A cysteine sat in a loop just past a helix rich in glutamates, offering an antibody both a backbone to hydrogen-bond with and a side chain to lean on. It belonged to our target, a cystatin domain-containing protein from Chelicerata.

The target sequence: MPLCGGLSEEVKDADDTVREICEKVRAEVEAKLEKCFPEFTPVKYRTQLVNGINYFVKVHVGDNQHIHVRAHKAFQGEITFSAVQEGKTLEDPLEHFQ

The starting antibody Fv: VH: QVQLQESGPGLVKPSETLSLTCTVSGFSISSADWHWVRQAPGKGLEWLGVIYSSGGTRYNTPFTSRLTISVDTSKNQFSLKLSSVTAADTAVYYCARDDKGVMDHWGQGTLVTVSS VL: EIVLTQSPDFQSVTPKEKVTITCRASQSVDRSLHWYQQKPDQSPKLLIKHATTLVSGIPSRFSGSGSGTDFTLTINSLEAEDAATYYCQQQQRMPLTFGQGTKLEIK

The two are predicted to dock like this:
């Protein structure tokens, strides 16, 4: 079966899956951005079926500021940080990014 | 009410490993991030590193090769190991809780002296 | 590494006077700047968080102001118990850094 999938149409409220993902990647996100965030709380997410699952997560980082974090969870369960976008609002849509 | 208490040997010989434990009460260690900070006698405060609730760590640059911070969730404790110590590592060592980007609760501190 | 420079290093002050301590960062820390009080043989005590927010239980004579690179801690009517060393601390970037400290004595 081909490994493919578009970005999910459903935007999900944060759950324990993305809370775990954010906890595991937070240090790398902060290192990449050279920032310490006062908060790091997932709000919403979308998924993409690949070889595993890509998670596109809206994360509240304090003072009504948000970032979008992309992480990959392999079918075996390994979680890796992929990419981050700064300067997001609560209302900015979750879209695919590299 | 959160309380932090440092414990460990007060005297460590040069070249050996300094080992300290911070016991947290009144708060779950898995729900916050935790820092180690030290203060040499008569000097200012120096940040050593942090362990995140997820287990990830960040260390101050001079300590990256010598410092290990770890957590034991079953005992509600986190620990510091500093290898290859010298007299320059003589200091009061503090543990602290991170609450949303600020160290809001500190232990009482424990003096560690590095001497033969 | 962000260097925090406090002024003054030391000040001898009279009770009921206004005291101002400054902290300058070598680059912007936005509002991620905190103030601590440390009395002899005690651990640091958080006074002001996020530049301006007074911590619950801290007397209202303490206030903080500033953002970016220039910050001020003010004690509006000094009490004898305020004799201590004061530190600013930034948490915008790793490594976390402290100012060198300002020691206040009572005349």
């Amino acid at each position: 079966m081909p490994l493919c999938g578009g970005l999910s149409e459903e935007v999900k409220d944060a759950d324990d899956t993305v809370r775990e993902i954010c906890e595991k990647v937070r240090a790398e996100v902060e290192a990449k951005l050279e920032k310490c965030f006062p908060e790091f709380t997932p709000v919403k997410y979308r998924t993409q079926l690949v070889n595993g699952i890509n998670y596109f997560v809206k994360v509240h980082v304090g003072d009504n500021q948000h970032i979008h974090v992309r992480a990959h969870k392999a079918f075996q369960g390994e979680i890796t940080f992929s990419a981050v976008q700064e300067g997001k609002t609560l209302e900015d849509p979750l879209e695919h990014f590299q | 009410q959160v309380q932090l208490q440092e414990s460990g040997p007060g005297l460590v010989k040069p070249s050996e490993t300094l080992s300290l434990t911070c016991t947290v009460s009144g708060f779950s260690i898995s729900s916050a991030d935790w820092h180690w900070v030290r203060q040499a006698p008569g000097k200012g405060l120096e940040w050593l590193g942090v362990i995140y609730s997820s287990g990830g760590t960040r260390y101050n640059t001079p300590f990256t090769s010598r410092l290990t911070i770890s957590v034991d969730t079953s005992k509600n404790q986190f620990s510091l190991k500093l290898s290859s110590v010298t007299a320059a590592d003589t200091a009061v060592y503090y543990c602290a809780r991170d609450d949303k980007g600020v160290m809001d609760h500190w232990g009482q501190g424990t003096l560690v002296t590095v001497s033969s | 590494e962000i260097v925090l420079t406090q002024s003054p290093d030391f000040q001898s002050v009279t009770p009921k006077e206004k005291v101002t301590i400054t902290c300058r960062a070598s680059q912007s820390v936005d509002r991620s700047l905190h103030w601590y009080q440390q009395k002899p043989d005690q651990s640091p005590k958080l006074l002001i968080k996020h530049a301006t927010t007074l911590v619950s239980g801290i007397p209202s004579r303490f206030s903080g102001s500033g953002s970016g690179t220039d910050f001020t801690l003010t004690i509006n009517s000094l009490e004898a118990e305020d004799a201590a060393t004061y530190y600013c601390q930034q948490q915008q970037r790793m490594p976390l850094t402290f100012g060198q400290g300002t020691k206040l004595e009572i005349k």

Nothing here was measured; structures and binding effects alike were computational predictions. Numbering ran sequentially along each chain, with the antibody's residues marked heavy or light.

Along the target's helix, heavy Asp33 formed a salt bridge with Arg26, and heavy Tyr52, Ser54 and Arg58 met Glu30, Glu23 and Ala31, respectively. Light Gln92, Arg93 and Met94 held the target's loop at Glu34 and Cys36.

The first design put valine in place of heavy Gly101 and phenylalanine in place of light Met94. Honestly, it looked like a large step backward in predicted binding. The glycine had grazed target Pro38, and the methionine had rested against target Cys36. No reliable complex emerged; perhaps the added bulk crowded the loop.

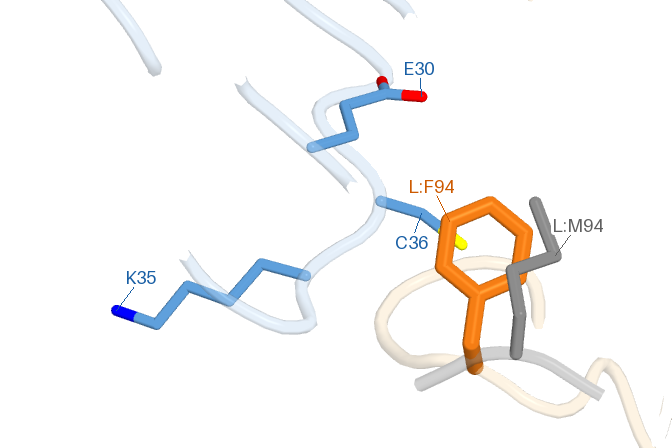
Phenylalanine in place of light Met94 near target Glu30, Lys35 and Cys36, with the old side chain gray, the new one orange and the target's residues blue. These views use one predicted model apiece and draw its polar contacts as dashes; the text goes by what most predictions agree on, which may be fewer bonds.

With methionine in place of heavy Tyr52 and tyrosine in place of light Gln92, predicted affinity fell sharply from the start. Heavy Tyr52 had covered target Ala27 and hydrogen-bonded to target Glu30, while light Gln92 had paired backbones with target Cys36. The new arrangement was uncertain, though methionine's lack of a hydroxyl was one plausible cost.

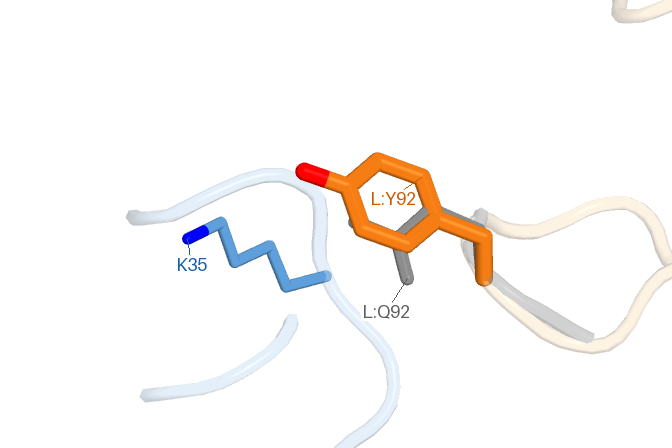
Tyrosine in place of light Gln92, overlaid on the earlier pose beside target Lys35.

Versus the start, threonine in place of heavy Ser54 with lysine in place of heavy Arg58 was predicted to bind far worse. The serine had hydrogen-bonded to the backbone of target Glu23, and the arginine had lain against target Ala31. Both substitutions were conservative, and without a dependable structure the loss went unexplained.

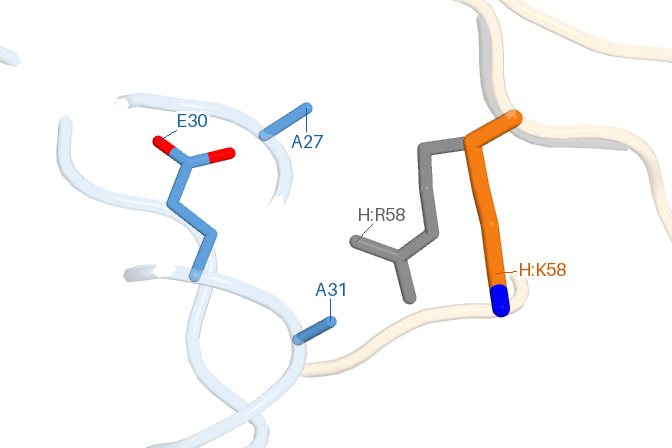
Lysine in place of heavy Arg58, overlaid on the earlier pose near target Ala27, Glu30 and Ala31.

Next came tyrosine in place of light Gln91 and aspartate in place of light Met94. The computed verdict: strongly destabilizing for binding, relative to the start. Both original residues had touched target Cys36, the glutamine only faintly. The antibody could not be placed with confidence; an acid near the target's glutamates, or a crowding ring, may have been responsible.

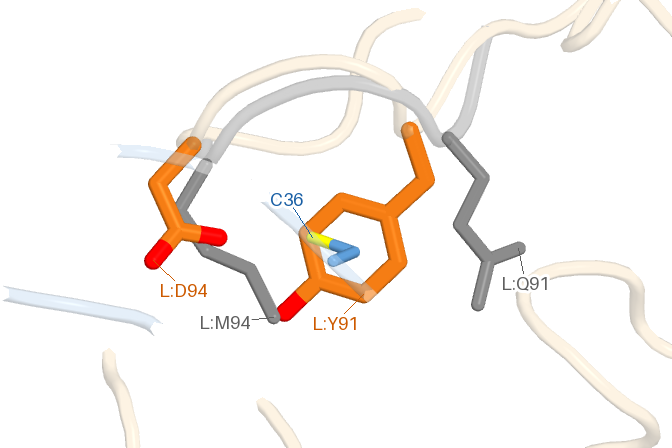
Aspartate in place of light Met94 and tyrosine in place of light Gln91, overlaid on the earlier pose at target Cys36.

Arginine in place of heavy Ser53, with aspartate in place of light Leu96, looked like a predicted step backward from the start. The serine had lacked a steady partner, and the leucine had only brushed target Cys36. Those sparse contacts explained little, and the new binding geometry was unresolved.

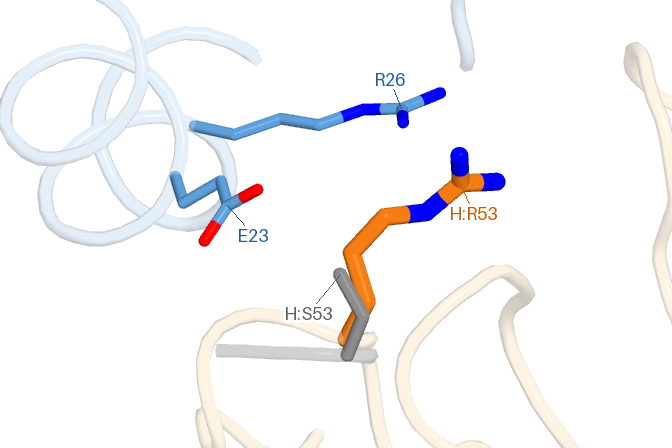
Arginine in place of heavy Ser53, overlaid on the earlier pose near target Glu23 and Arg26.

With isoleucine in place of heavy Arg58 and arginine in place of light Met94, predicted affinity rose greatly over the start. The new residues lay against target Ala31 and Cys36, like their predecessors. Elsewhere, heavy Tyr52 settled onto target Glu30 and heavy Ser53 gained a hydrogen bond to target Glu23, although heavy Asp33 neared that same acid and light Arg93 lost its salt bridge to target Glu34. A closer fit along the helix may have outweighed those costs. Neither substitution could be credited alone, and both were carried forward.

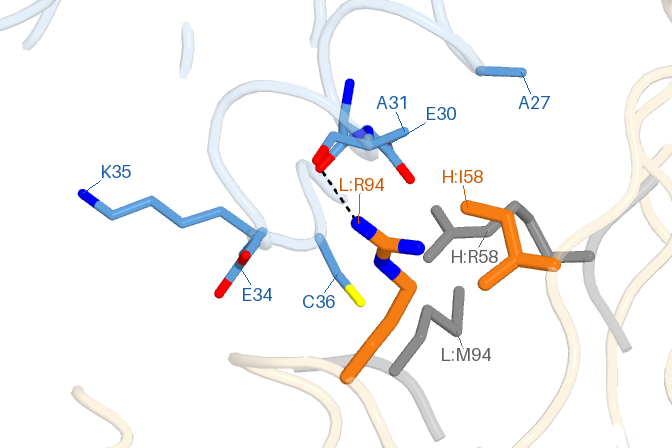
Arginine in place of light Met94 and isoleucine in place of heavy Arg58, near target Glu30, Ala31 and Cys36.

Versus this new best design so far, arginine in place of heavy Ile58 with lysine in place of light Arg93 was expected to bind far worse. The isoleucine had contacted target Ala31. Light Arg93 had hydrogen-bonded to the backbone of target Glu34 and leaned on target Lys35, despite their like charges. No trustworthy structure showed what replaced those contacts.

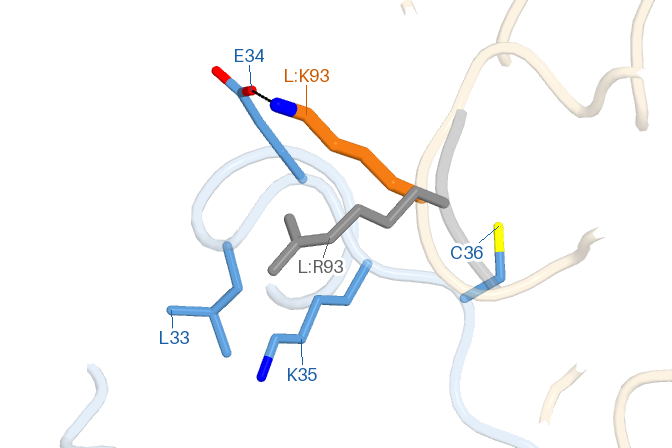
Lysine in place of light Arg93, beside target Leu33 through Cys36.

Another design combined arginine in place of heavy Ile58 with serine in place of heavy Lys100. The prediction: strongly destabilizing for binding. The isoleucine had sat against target Ala31, while the lysine had merely skimmed target Pro38. With the new complex uncertain, neither substitution could be singled out.

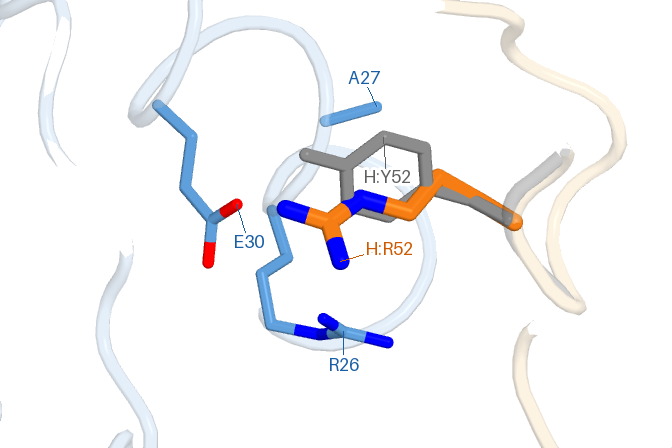
Arginine in place of heavy Tyr52, overlaid on the earlier pose near target Arg26, Ala27 and Glu30.

That design was in fact the tenth in order of testing. The eighth had put arginine in place of heavy Tyr52 and glycine in place of light Ser32, and it looked far worse in predicted binding than the best design so far. The tyrosine had spanned target Arg26, Ala27 and Glu30, whereas the serine had made no steady contact. No clear binding mode emerged, but losing the ring was a likely cost.

The ninth, with aspartate in place of heavy Tyr52 and valine in place of heavy Ile58, honestly looked like a large predicted setback. Aspartate could supply neither the ring nor the hydroxyl that had bonded to target Glu30, and might have repelled that acid. Valine offered target Ala31 less surface. These remained inferences, since the geometry was unreliable.

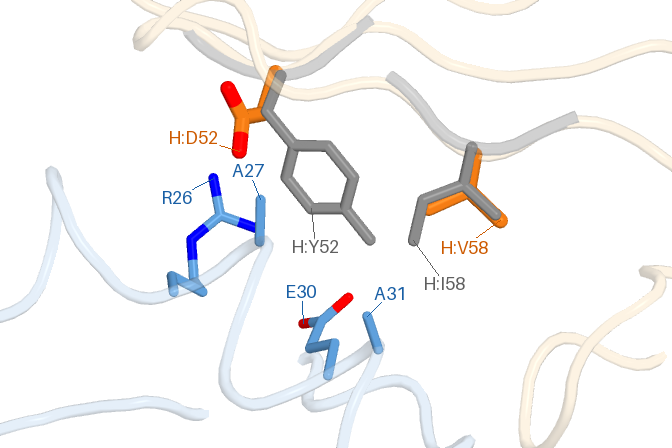
Aspartate in place of heavy Tyr52 and valine in place of heavy Ile58, overlaid on the earlier pose near target Arg26, Ala27, Glu30 and Ala31.

Then, with the tenth design's arginine in place of heavy Ile58 and serine in place of heavy Lys100, predicted affinity fell steeply, as described. Removing a positive charge near an acidic site might have contributed, but the arginine added one back, so net charge offered no explanation.

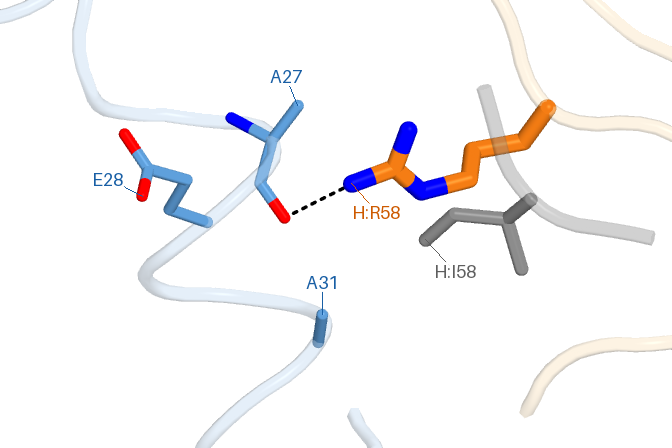
Arginine in place of heavy Ile58, near target Ala27, Glu28 and Ala31.

Versus the best design so far, serine in place of heavy Gly56 with tyrosine in place of light Ser32 was predicted to bind better. Heavy position 56 grazed target Ala27 before and after, but the tyrosine reached target Pro38, where the old serine had made no lasting contact. Aromatic rings stack well on proline, which may have helped. Heavy Ile58 drew away from target Ala31, and light Arg93 from the like-charged target Lys35. Both substitutions were kept.

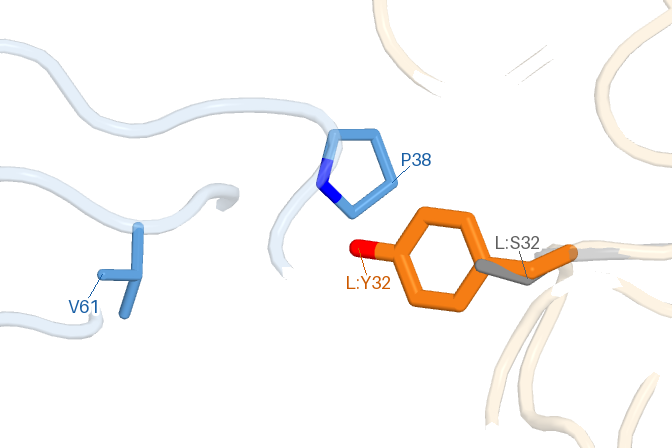
Tyrosine in place of light Ser32, near target Pro38 and Val61.

Then came tryptophan in place of heavy Ser56 and phenylalanine in place of heavy Gly101. The computed verdict: severely destabilizing for binding. The small residues had just reached target Ala27 and Pro38, respectively. No convincing complex formed, possibly because one or both rings lacked room.

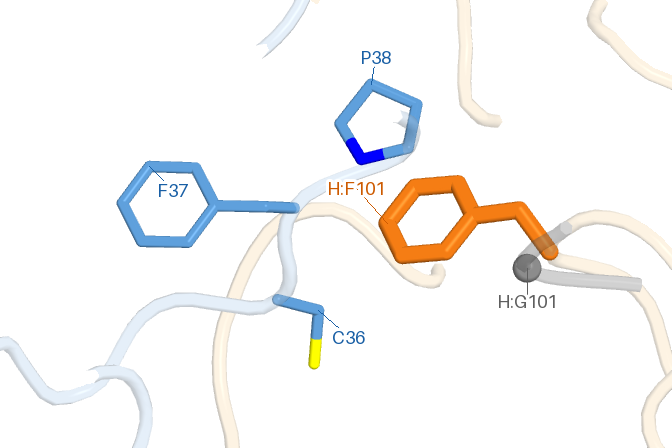
Phenylalanine in place of heavy Gly101, near target Cys36, Phe37 and Pro38.

Phenylalanine in place of heavy Ser53, with serine in place of light Gln92, looked like a step backward in modelled binding. The ring pressed against target Glu23 where the hydroxyl had hydrogen-bonded, probably a poor exchange beside a carboxylate. Light Ser92 kept the backbone bond to target Cys36, but light Arg93 lost its bond to target Glu34 and returned to target Lys35.

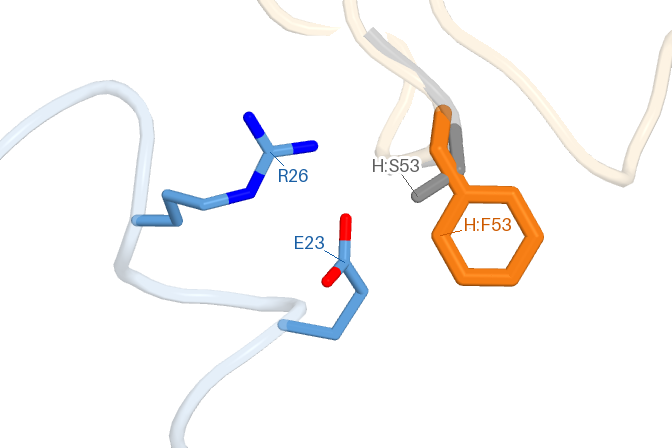
Phenylalanine in place of heavy Ser53, near target Glu23 and Arg26.

With arginine in place of heavy Lys100 and lysine in place of light Arg31, predicted affinity held about steady. Heavy position 100 still only brushed target Pro38. At light position 31, a salt bridge with target Asp63 faded to a glancing contact, suggesting that it had contributed little. Neither substitution was kept.

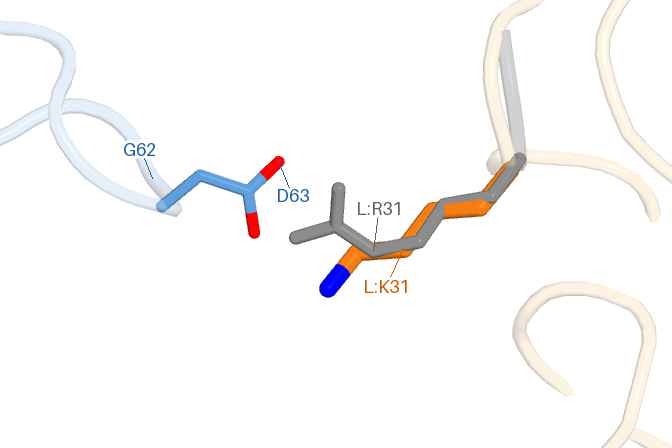
Lysine in place of light Arg31, near target Gly62 and Asp63.

Versus the best design so far, histidine in place of heavy Ser53 with leucine in place of heavy Lys100 was predicted to bind far worse. Yet histidine preserved the hydrogen bond to target Glu23, and leucine the faint touch on target Pro38. Light Arg93 moved against the like-charged target Lys35, but the contacts hardly explained so large a loss.

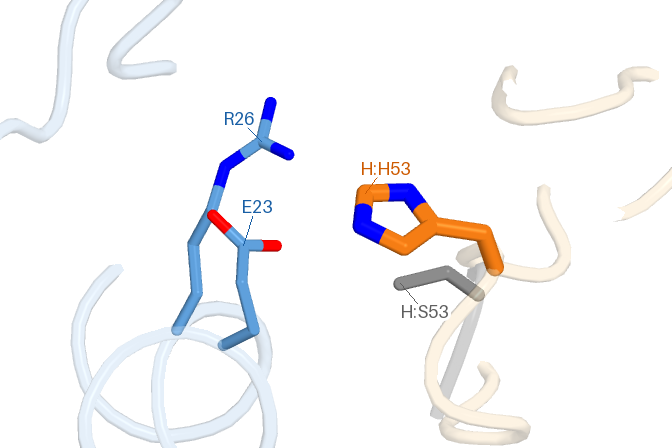
Histidine in place of heavy Ser53, near target Glu23 and Arg26.

The next design again tried arginine in place of heavy Ile58 and lysine in place of light Arg93. The computed verdict: stabilizing for binding, and both were kept. The isoleucine had by now no steady partner, whereas arginine lay against target Ala27 and hydrogen-bonded to its backbone. Lysine rested on target Glu34, replacing a backbone hydrogen bond. This pair had fared far worse before heavy Ser56 and light Tyr32 arrived, so its value apparently depended on context.

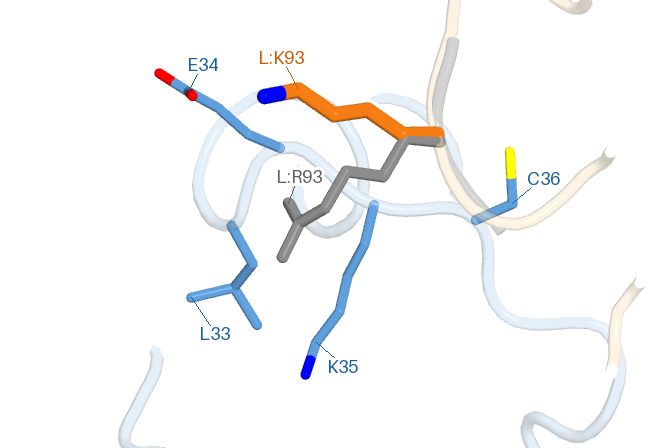
Lysine in place of light Arg93, with target Leu33, Glu34, Lys35 and Cys36.

That design was the overall best, predicted to bind far better than the start: VH: QVQLQESGPGLVKPSETLSLTCTVSGFSISSADWHWVRQAPGKGLEWLGVIYSSGSTRYNTPFTSRLTISVDTSKNQFSLKLSSVTAADTAVYYCARDDKGVMDHWGQGTLVTVSS VL: EIVLTQSPDFQSVTPKEKVTITCRASQSVDRYLHWYQQKPDQSPKLLIKHATTLVSGIPSRFSGSGSGTDFTLTINSLEAEDAATYYCQQQQKRPLTFGQGTKLEIK

It differed from the start by heavy Ser56 and light Tyr32, Lys93 and Arg94. In its confidently modelled interface, light Arg94 formed a salt bridge with target Glu30.

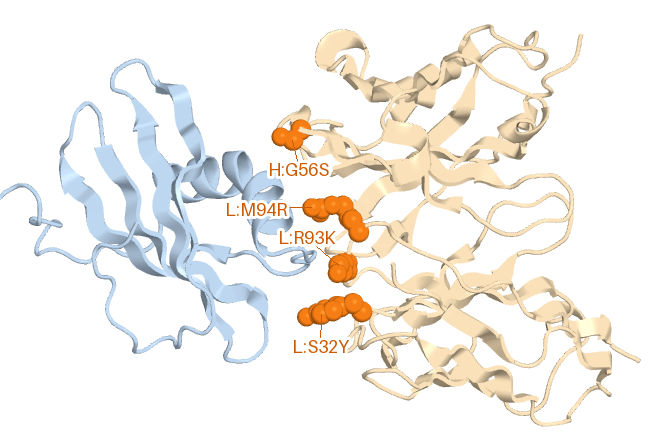
The whole final complex, with the target pale blue, the antibody pale orange and side chains that differ from the start as orange spheres.

So what did this target want? Along its helix, the predictions favored an acid at heavy 33 for target Arg26, a small hydrogen-bonding residue at heavy 53 for target Glu23, and both heavy Tyr52 and light Arg94 for target Glu30. Along its loop, they favored an aromatic ring at light 32 against target Pro38 and a backbone bond from light 92 to target Cys36. Heavy Arg58 with light Lys93 was favored only once heavy Ser56 and light Tyr32 were present. Because substitutions came in pairs, the cautions stayed tentative: the predictions argued against replacing heavy Tyr52, enlarging heavy 53 or 101, putting a large ring at heavy 56, or placing acids at light 94 or 96.